Client: Which surface of the target does this nanobody cover? The target is a cyclic nucleotide-binding domain-containing protein from the SAR116 cluster.

Target: MNYDFEKLAANFSRRFLKAGDVLFREGDTNGDGYIIETGELELIRNEGDTKIRTAVLGEGEVLGVWKILFANNARYFTAKTTVKTAVIVIPEAHLQAMLDQADPFLLHCFRKWLDVSRQYMKGSSSK

Starting nanobody: DVQLVESGGGLVQPGGSLRLSCAASESTFSDYSMAWYRQGPGEQRELVAVIYSSGRTEYADSVKGRFTISRDNAKNMVYLLMSNLRPEDTAVYYCNRRLRGPWGQGTQVTVSS

Folding the sequences together gives this model.
Amino acid sequence: MNYDFEKLAANFSRRFLKAGDVLFREGDTNGDGYIIETGELELIRNEGDTKIRTAVLGEGEVLGVWKILFANNARYFTAKTTVKTAVIVIPEAHLQAMLDQADPFLLHCFRKWLDVSRQYMKGSSSK
Amino acid sequence: DVQLVESGGGLVQPGGSLRLSCAASESTFSDYSMAWYRQGPGEQRELVAVIYSSGRTEYADSVKGRFTISRDNAKNMVYLLMSNLRPEDTAVYYCNRRLRGPWGQGTQVTVSS
Repeated sequence: MNYDFEKLAANFSRRFLKAGDVLFREGDTNGDGYIIETGELELIRNEGDTKIRTAVLGEGEVLGVWKILFANNARYFTAKTTVKTAVIVIPEAHLQAMLDQADPFLLHCFRKWLDVSRQYMKGSSSK
Repeated sequence: DVQLVESGGGLVQPGGSLRLSCAASESTFSDYSMAWYRQGPGEQRELVAVIYSSGRTEYADSVKGRFTISRDNAKNMVYLLMSNLRPEDTAVYYCNRRLRGPWGQGTQVTVSS
């Protein structure tokens, strides 16, 4: 299989962020995906009046790409940089095109696994 | 197995200029974006400039207007022309086709009076 995603991704635009900048906010409807090229981000979610840091992502890690699997789905987390960071921006249209070409059974499996993960996160926050 | 060789670094005075070169061994060089990164003493590596396969360029705010990235696809070369250099530009400079290594040894740029 010839799947050189890094070659394709290499030509996507960059976004340069200072430490403490917000890449996207909880509730946003923008569907772009991101790959961290340099730097570090933290994922934050508000639970009532309390902010909870749920993950820290570094170089090479991917975020925001699964949002397009669910219609009308808003961002579940705020993504905020902890240091000077550069990300590769994967346009929503490109993610949609990849989805349109994907094996429907694999998409079904992936959606089911994401649904289970989201239910666990909701259950944890409700304790 | 990709080899990337950076050169052209050196000691310069503030306000000076340098041209960095990056030679790549990969025959499909023209299909990739290429980028320059730098790492100063005690700092994390940061993206400085990108040149896409289309020839379009992007720069970090700290170097816009002073640095110019270019490429020669026939020779598998990428260049970084650095002008009006400042002490904060002191770093080891690396080229790469981003997302993964291996990193070369880099080329040292030192800006000092």

Consultant: It covers the target's helix at Glu6, the loop from Ala9 to Ser13, and strands carrying Arg14, Phe16, Glu37 and Ile88. Numbering is sequential along each chain. The structures and outcomes here are computed predictions, plausible but unconfirmed by measurement.

Client: Suppose someone swaps in Y32A, Y59F, R98V and G101R. Binder Tyr32 touches target Asp4 and Lys7, Tyr59 grazes Phe16, Arg98 contacts Ala9, Ala10, Arg14 and Ile88, and Gly101 has no steady partner. Is that an upgrade?

Consultant: Yes, a predicted upgrade, and it becomes the current lead. Val98 rests on target Arg14, Arg101 forms a salt bridge with target Glu59, and Ala32 and Phe59 only skim the surface. Relieving repulsion between arginines and adding a charge pair may both help, but no swap is isolated.

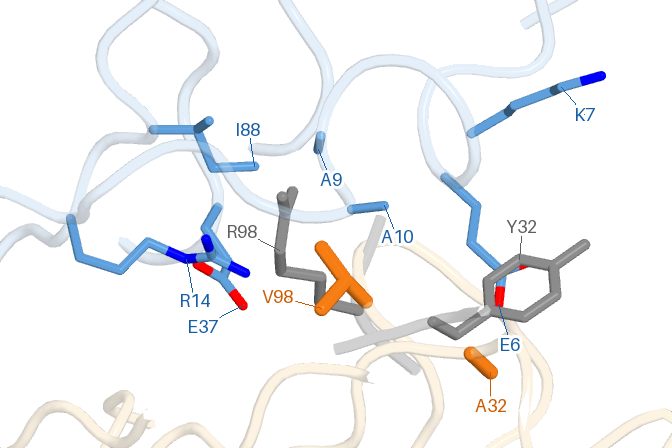
R98V and Y32A near target Glu6, Lys7 and Arg14, with old side chains gray, new ones orange and target residues blue. Each close-up shows one of several predicted models, with close polar atoms joined by dashes; the discussion ignores those that don't recur across predictions.

Client: Binder Arg56 hydrogen-bonds to target Asn11 and Ser13. Does R56L cost us anything?

Consultant: No cost; predicted binding holds, and the current lead stays. Leucine finds no lasting contact, so those bonds seem dispensable.

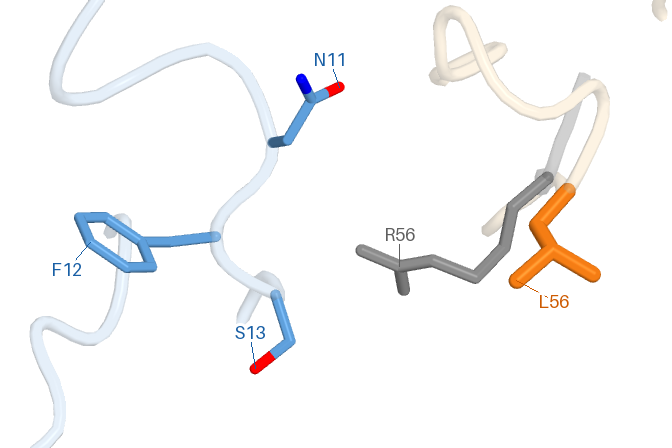
R56L beside target Asn11, Phe12 and Ser13.

Client: Binder Arg100 forms a salt bridge with target Glu6. Does R100E reduce affinity?

Consultant: No, modelled affinity seems steady, so we keep the current lead. Glu100 has no stable partner, and binder Arg97 also lets go of Glu6, suggesting these pairings contribute little.

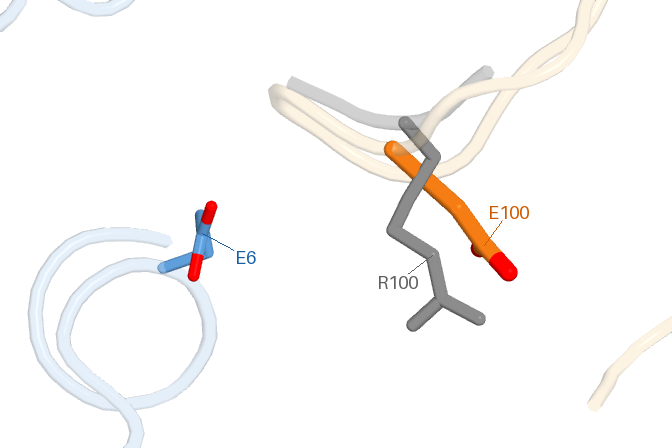
R100E beside target Glu6.

Client: Binder Ala35 grazes target Glu37, Val50 lies against Arg14, Arg56 bonds to Asn11 and Ser13, and Arg101 pairs with Glu59. Would a design with A35K, V50P, R56M and R101L improve our hit?

Consultant: No, a large predicted setback. It has no reliable placement, so contacts cannot explain why. Proline may distort its strand, and leucine cannot keep the salt bridge.

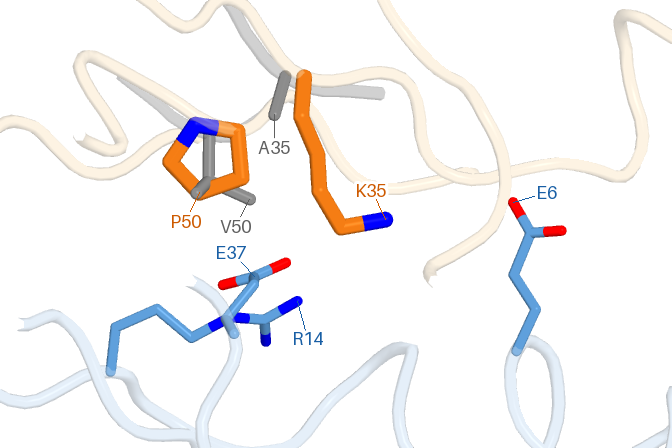
A35K and V50P with target Glu6, Arg14 and Glu37.

Client: Take Y52K, S54G, E58G and L99Y. Binder Tyr52 covers target Ala10 to Phe12 and Arg14, Ser54 brushes Asn11, Glu58 holds Ser13 and Arg14, and Leu99 nestles among Phe5, Ile35, Glu37 and Ile88. Which binds more tightly, this design or the current lead?

Consultant: The current lead, by a wide predicted margin. The variant's position is uncertain; disturbing the loop contacts and the largely hydrophobic patch together may be too much.

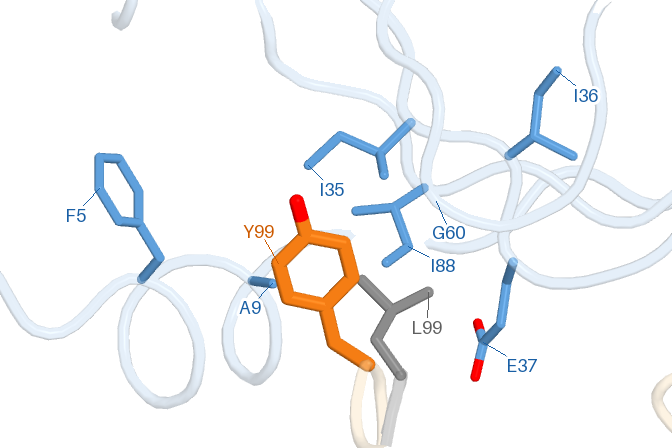
L99Y among target Phe5, Ile35, Glu37 and Ile88.

Client: Tell me what E58V, F59Y, V98R and L99G do to affinity. Binder Glu58 and Val98 both touch target Arg14, Phe59 skims Phe16, and Leu99 fills that patch.

Consultant: They lower expected affinity sharply, leaving no trustworthy pose. Plausibly glycine leaves the patch bare while Arg98 restores repulsion with target Arg14.

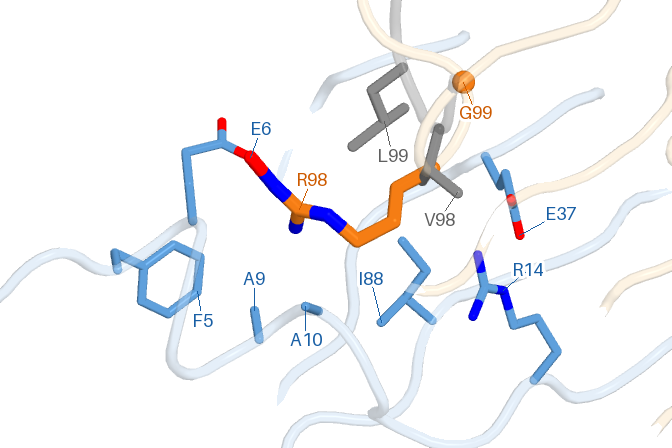
V98R and L99G near target Phe5, Arg14 and Ile88.

Client: Suppose R100L replaces the binder arginine that pairs with target Glu6. Would that be an upgrade?

Consultant: No, more of a wash in the predictions, and the current lead stands. Leucine just grazes Glu6. With glutamate also tolerated, charge here seems unimportant.

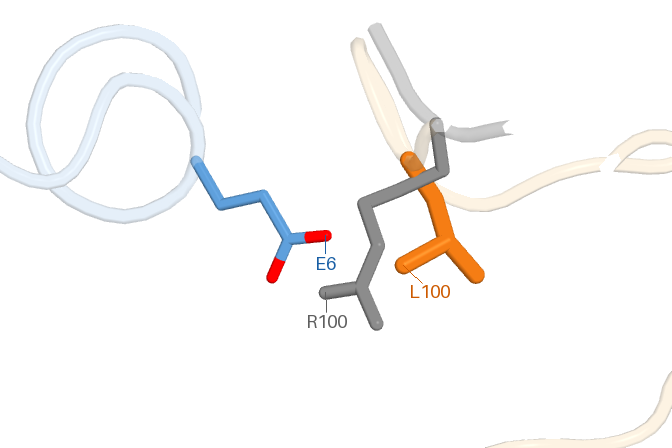
R100L beside target Glu6.

Client: Do Y52F, E58K, L99G and R100Y cost us anything? The old residues meet the target's loop, Arg14, hydrophobic patch and Glu6, respectively.

Consultant: Yes, much of the predicted binding is lost, and no dependable pose emerges. Losing binder Leu99 is again a suspect, though Lys58 could also repel target Arg14.

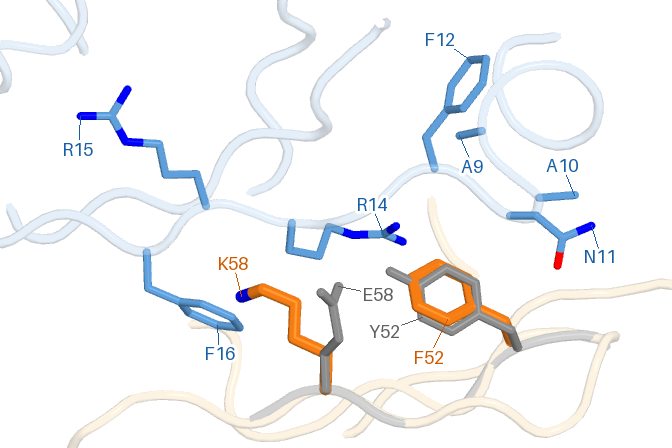
Y52F and E58K, laid onto the earlier design's pose, near target Asn11, Phe12 and Arg14.

Client: Binder Glu58 lies against target Ser13 and Arg14, bonding to the latter's backbone. Does E58D reduce affinity?

Consultant: No, computed affinity seems steady, and the swap is not kept. The shorter aspartate scarcely reaches target Ser13, Arg14 and Phe16, so that backbone bond looks optional.

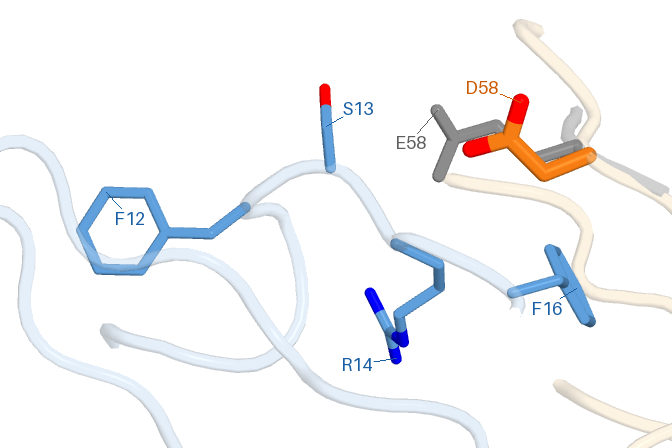
E58D beside target Ser13, Arg14 and Phe16.

Client: Would S33G, V50A, Y52L and F59Y improve our hit? Binder Ser33 bonds to target Ala10's backbone, Val50 meets Arg14, Tyr52 spans the loop, and Phe59 brushes Phe16.

Consultant: No, the prediction is a lateral change, so the current lead stays. Ala50 still touches target Arg14, Leu52 rests on Asn11, and Gly33 and Tyr59 make only glancing contact. New hydrogen bonds from binder Ser53 and Ser54 to the loop may compensate for the lost ring.

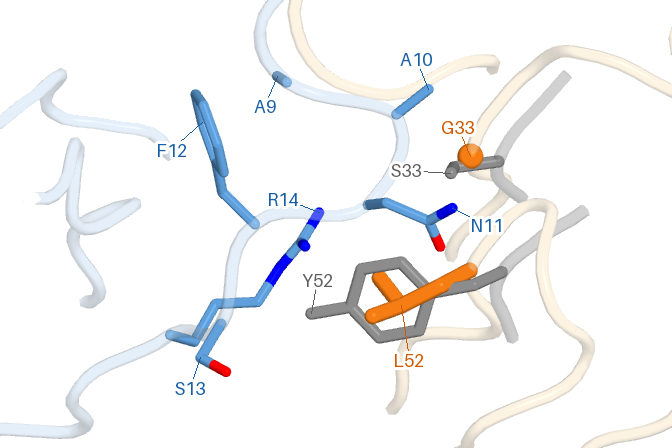
Y52L and S33G along target Ala9 to Arg14.

Client: Binder Met34 has no steady target contact. Which binds more tightly, the M34R design or the current lead?

Consultant: The M34R design is predicted to, and it becomes the current lead. Arg34 forms a salt bridge with target Glu6, while binder Ser33 gains hydrogen bonds to target Ala10 and Arg14. Since other bridges to Glu6 seem dispensable, the benefit may come partly from how this stretch settles against the loop.

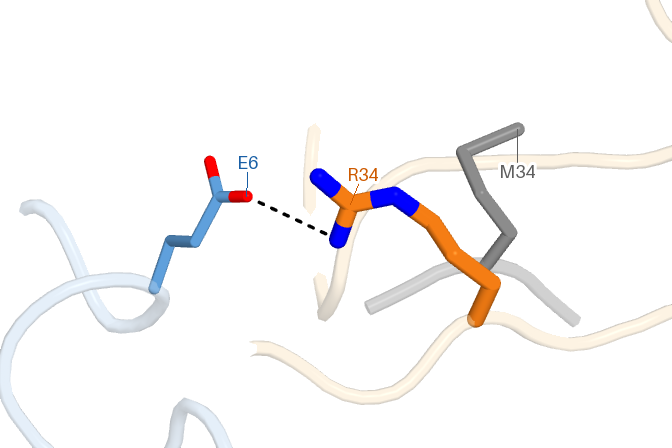
M34R beside target Glu6.

Client: Binder Asp31 bonds through its backbone to target Asn11. Tell me what D31R does to affinity.

Consultant: It leaves predicted affinity about unchanged, and we keep Asp31. Arginine only brushes Asn11, so this side chain probably matters little.

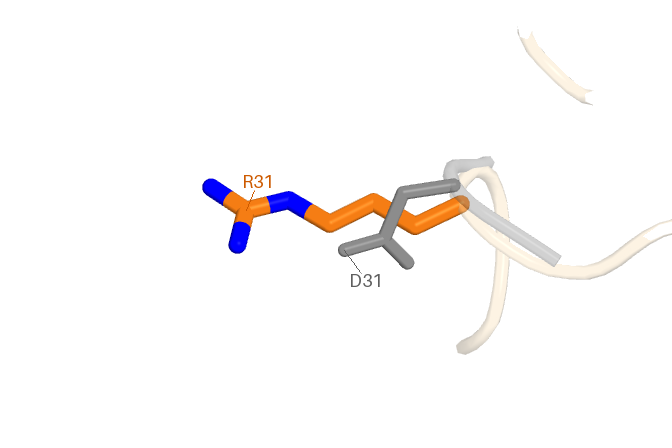
D31R, with no target residue close enough to be drawn.

Client: Suppose someone swaps in V50Q, where the binder's valine leans on target Arg14. Is that an upgrade?

Consultant: No, a large predicted downgrade. Glutamine keeps the contact and adds a hydrogen bond to Arg14, but binder Ser33 loses its own, and binder Ser53 loses its backbone bond to target Asn11. A longer polar side chain may unsettle a spot that accommodates valine or alanine.

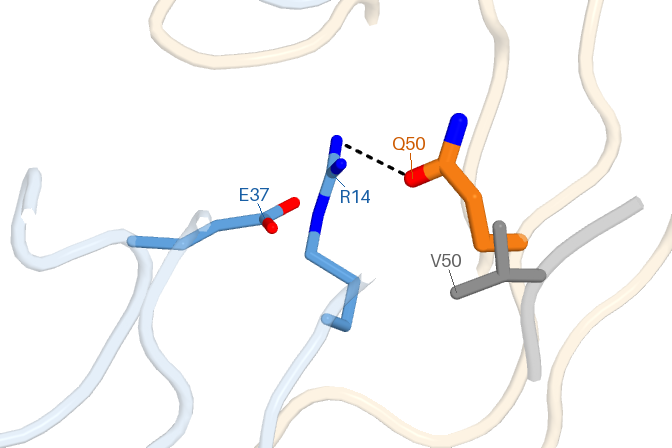
V50Q beside target Arg14 and Glu37.

Client: Do D31Y, S33N, V98E and R101Y cost us anything? Binder Asp31 bonds to target Asn11, Ser33 bonds to Ala10, Asn11 and Arg14, Val98 grazes Glu6, Ala9, Arg14 and Ile88, and Arg101 pairs with Glu59.

Consultant: Yes, modelled binding falls steeply. Tyr31 meets target Lys7, but Asn33 and Tyr101 have no steady partners, and Glu98 sits near target Glu6. Lost bonds and repulsion between acids probably share the blame.

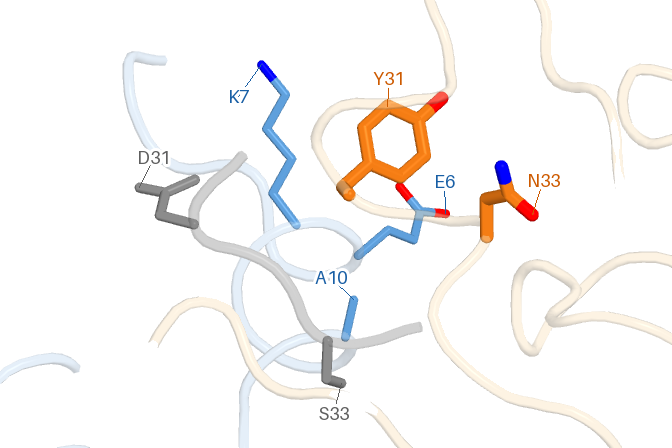
S33N and D31Y near target Glu6, Lys7 and Ala10, with the old binder laid onto the new pose.

Client: Binder Phe59 only skims target Phe16. Does F59W reduce affinity?

Consultant: No, predicted affinity seems steady, and the current lead remains. Tryptophan also just skims Phe16, so the larger ring apparently adds little.

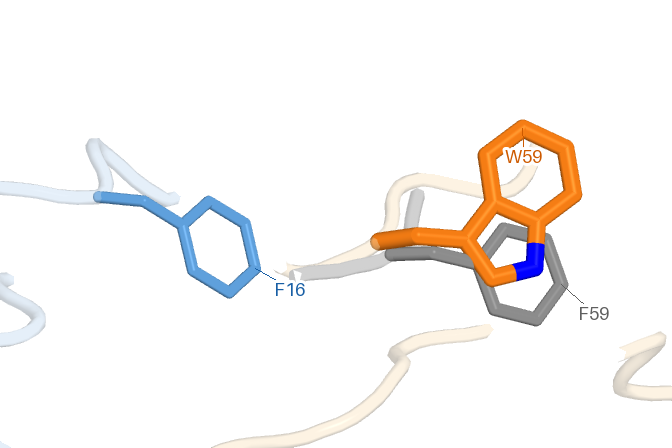
F59W beside target Phe16.

Client: Binder Leu99 sits among target Phe5, Ile35, Glu37 and Ile88. Would L99Y alone improve our hit?

Consultant: No, a predicted setback. Tyrosine keeps target Phe5 and reaches Gly60, but gives up Ile35, Glu37 and Ile88. Its long, flat ring probably fits the patch less well than branched leucine.

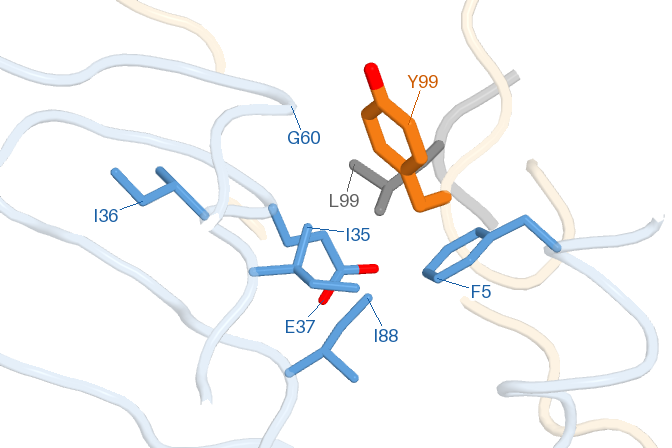
L99Y among target Phe5, Ile35, Gly60 and Ile88.

Client: Which design comes out best overall?

Consultant: The one carrying Y32A, M34R, Y59F, R98V and G101R. It is predicted to bind far better than the start, with moderate confidence in its interface.

Final nanobody: DVQLVESGGGLVQPGGSLRLSCAASESTFSDASRAWYRQGPGEQRELVAVIYSSGRTEFADSVKGRFTISRDNAKNMVYLLMSNLRPEDTAVYYCNRVLRRPWGQGTQVTVSS

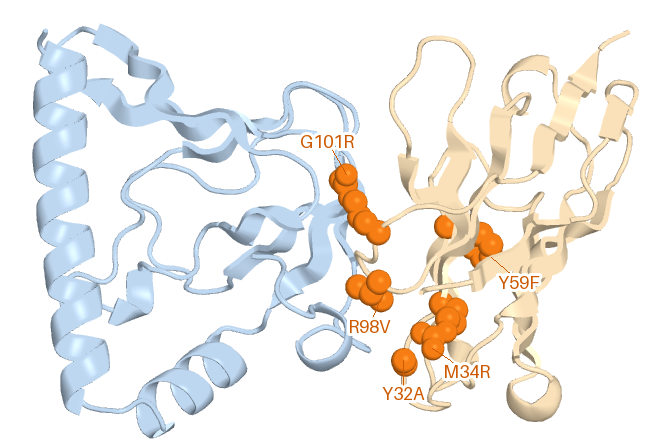
The final complex, with the target pale blue, the binder pale orange and side chains that differ from the start as orange spheres.

Client: So what does this target want from a binder?

Consultant: The predictions favor leucine at binder position 99 against target Phe5, Ile35 and Ile88, and small nonpolar residues at 50 and 98 beside target Arg14. They favor arginine at 34 facing target Glu6, and probably at 101 facing Glu59, though the evidence for 98 and 101 comes only from combined swaps.

Binder Ser33, Tyr52 and Ser53 hold the target's loop, with some room for substitution. The binder's framework contributes too, although these positions are never varied: Tyr37 bonds to target Glu37, Glu46 pairs with Lys84, and Leu47 covers Phe16. Binder positions 31, 56, 59 and 100 look tolerant.

The predictions argue against glutamine at 50 and tyrosine at 99 and, less directly, against glycine at 99 or either charge at 98.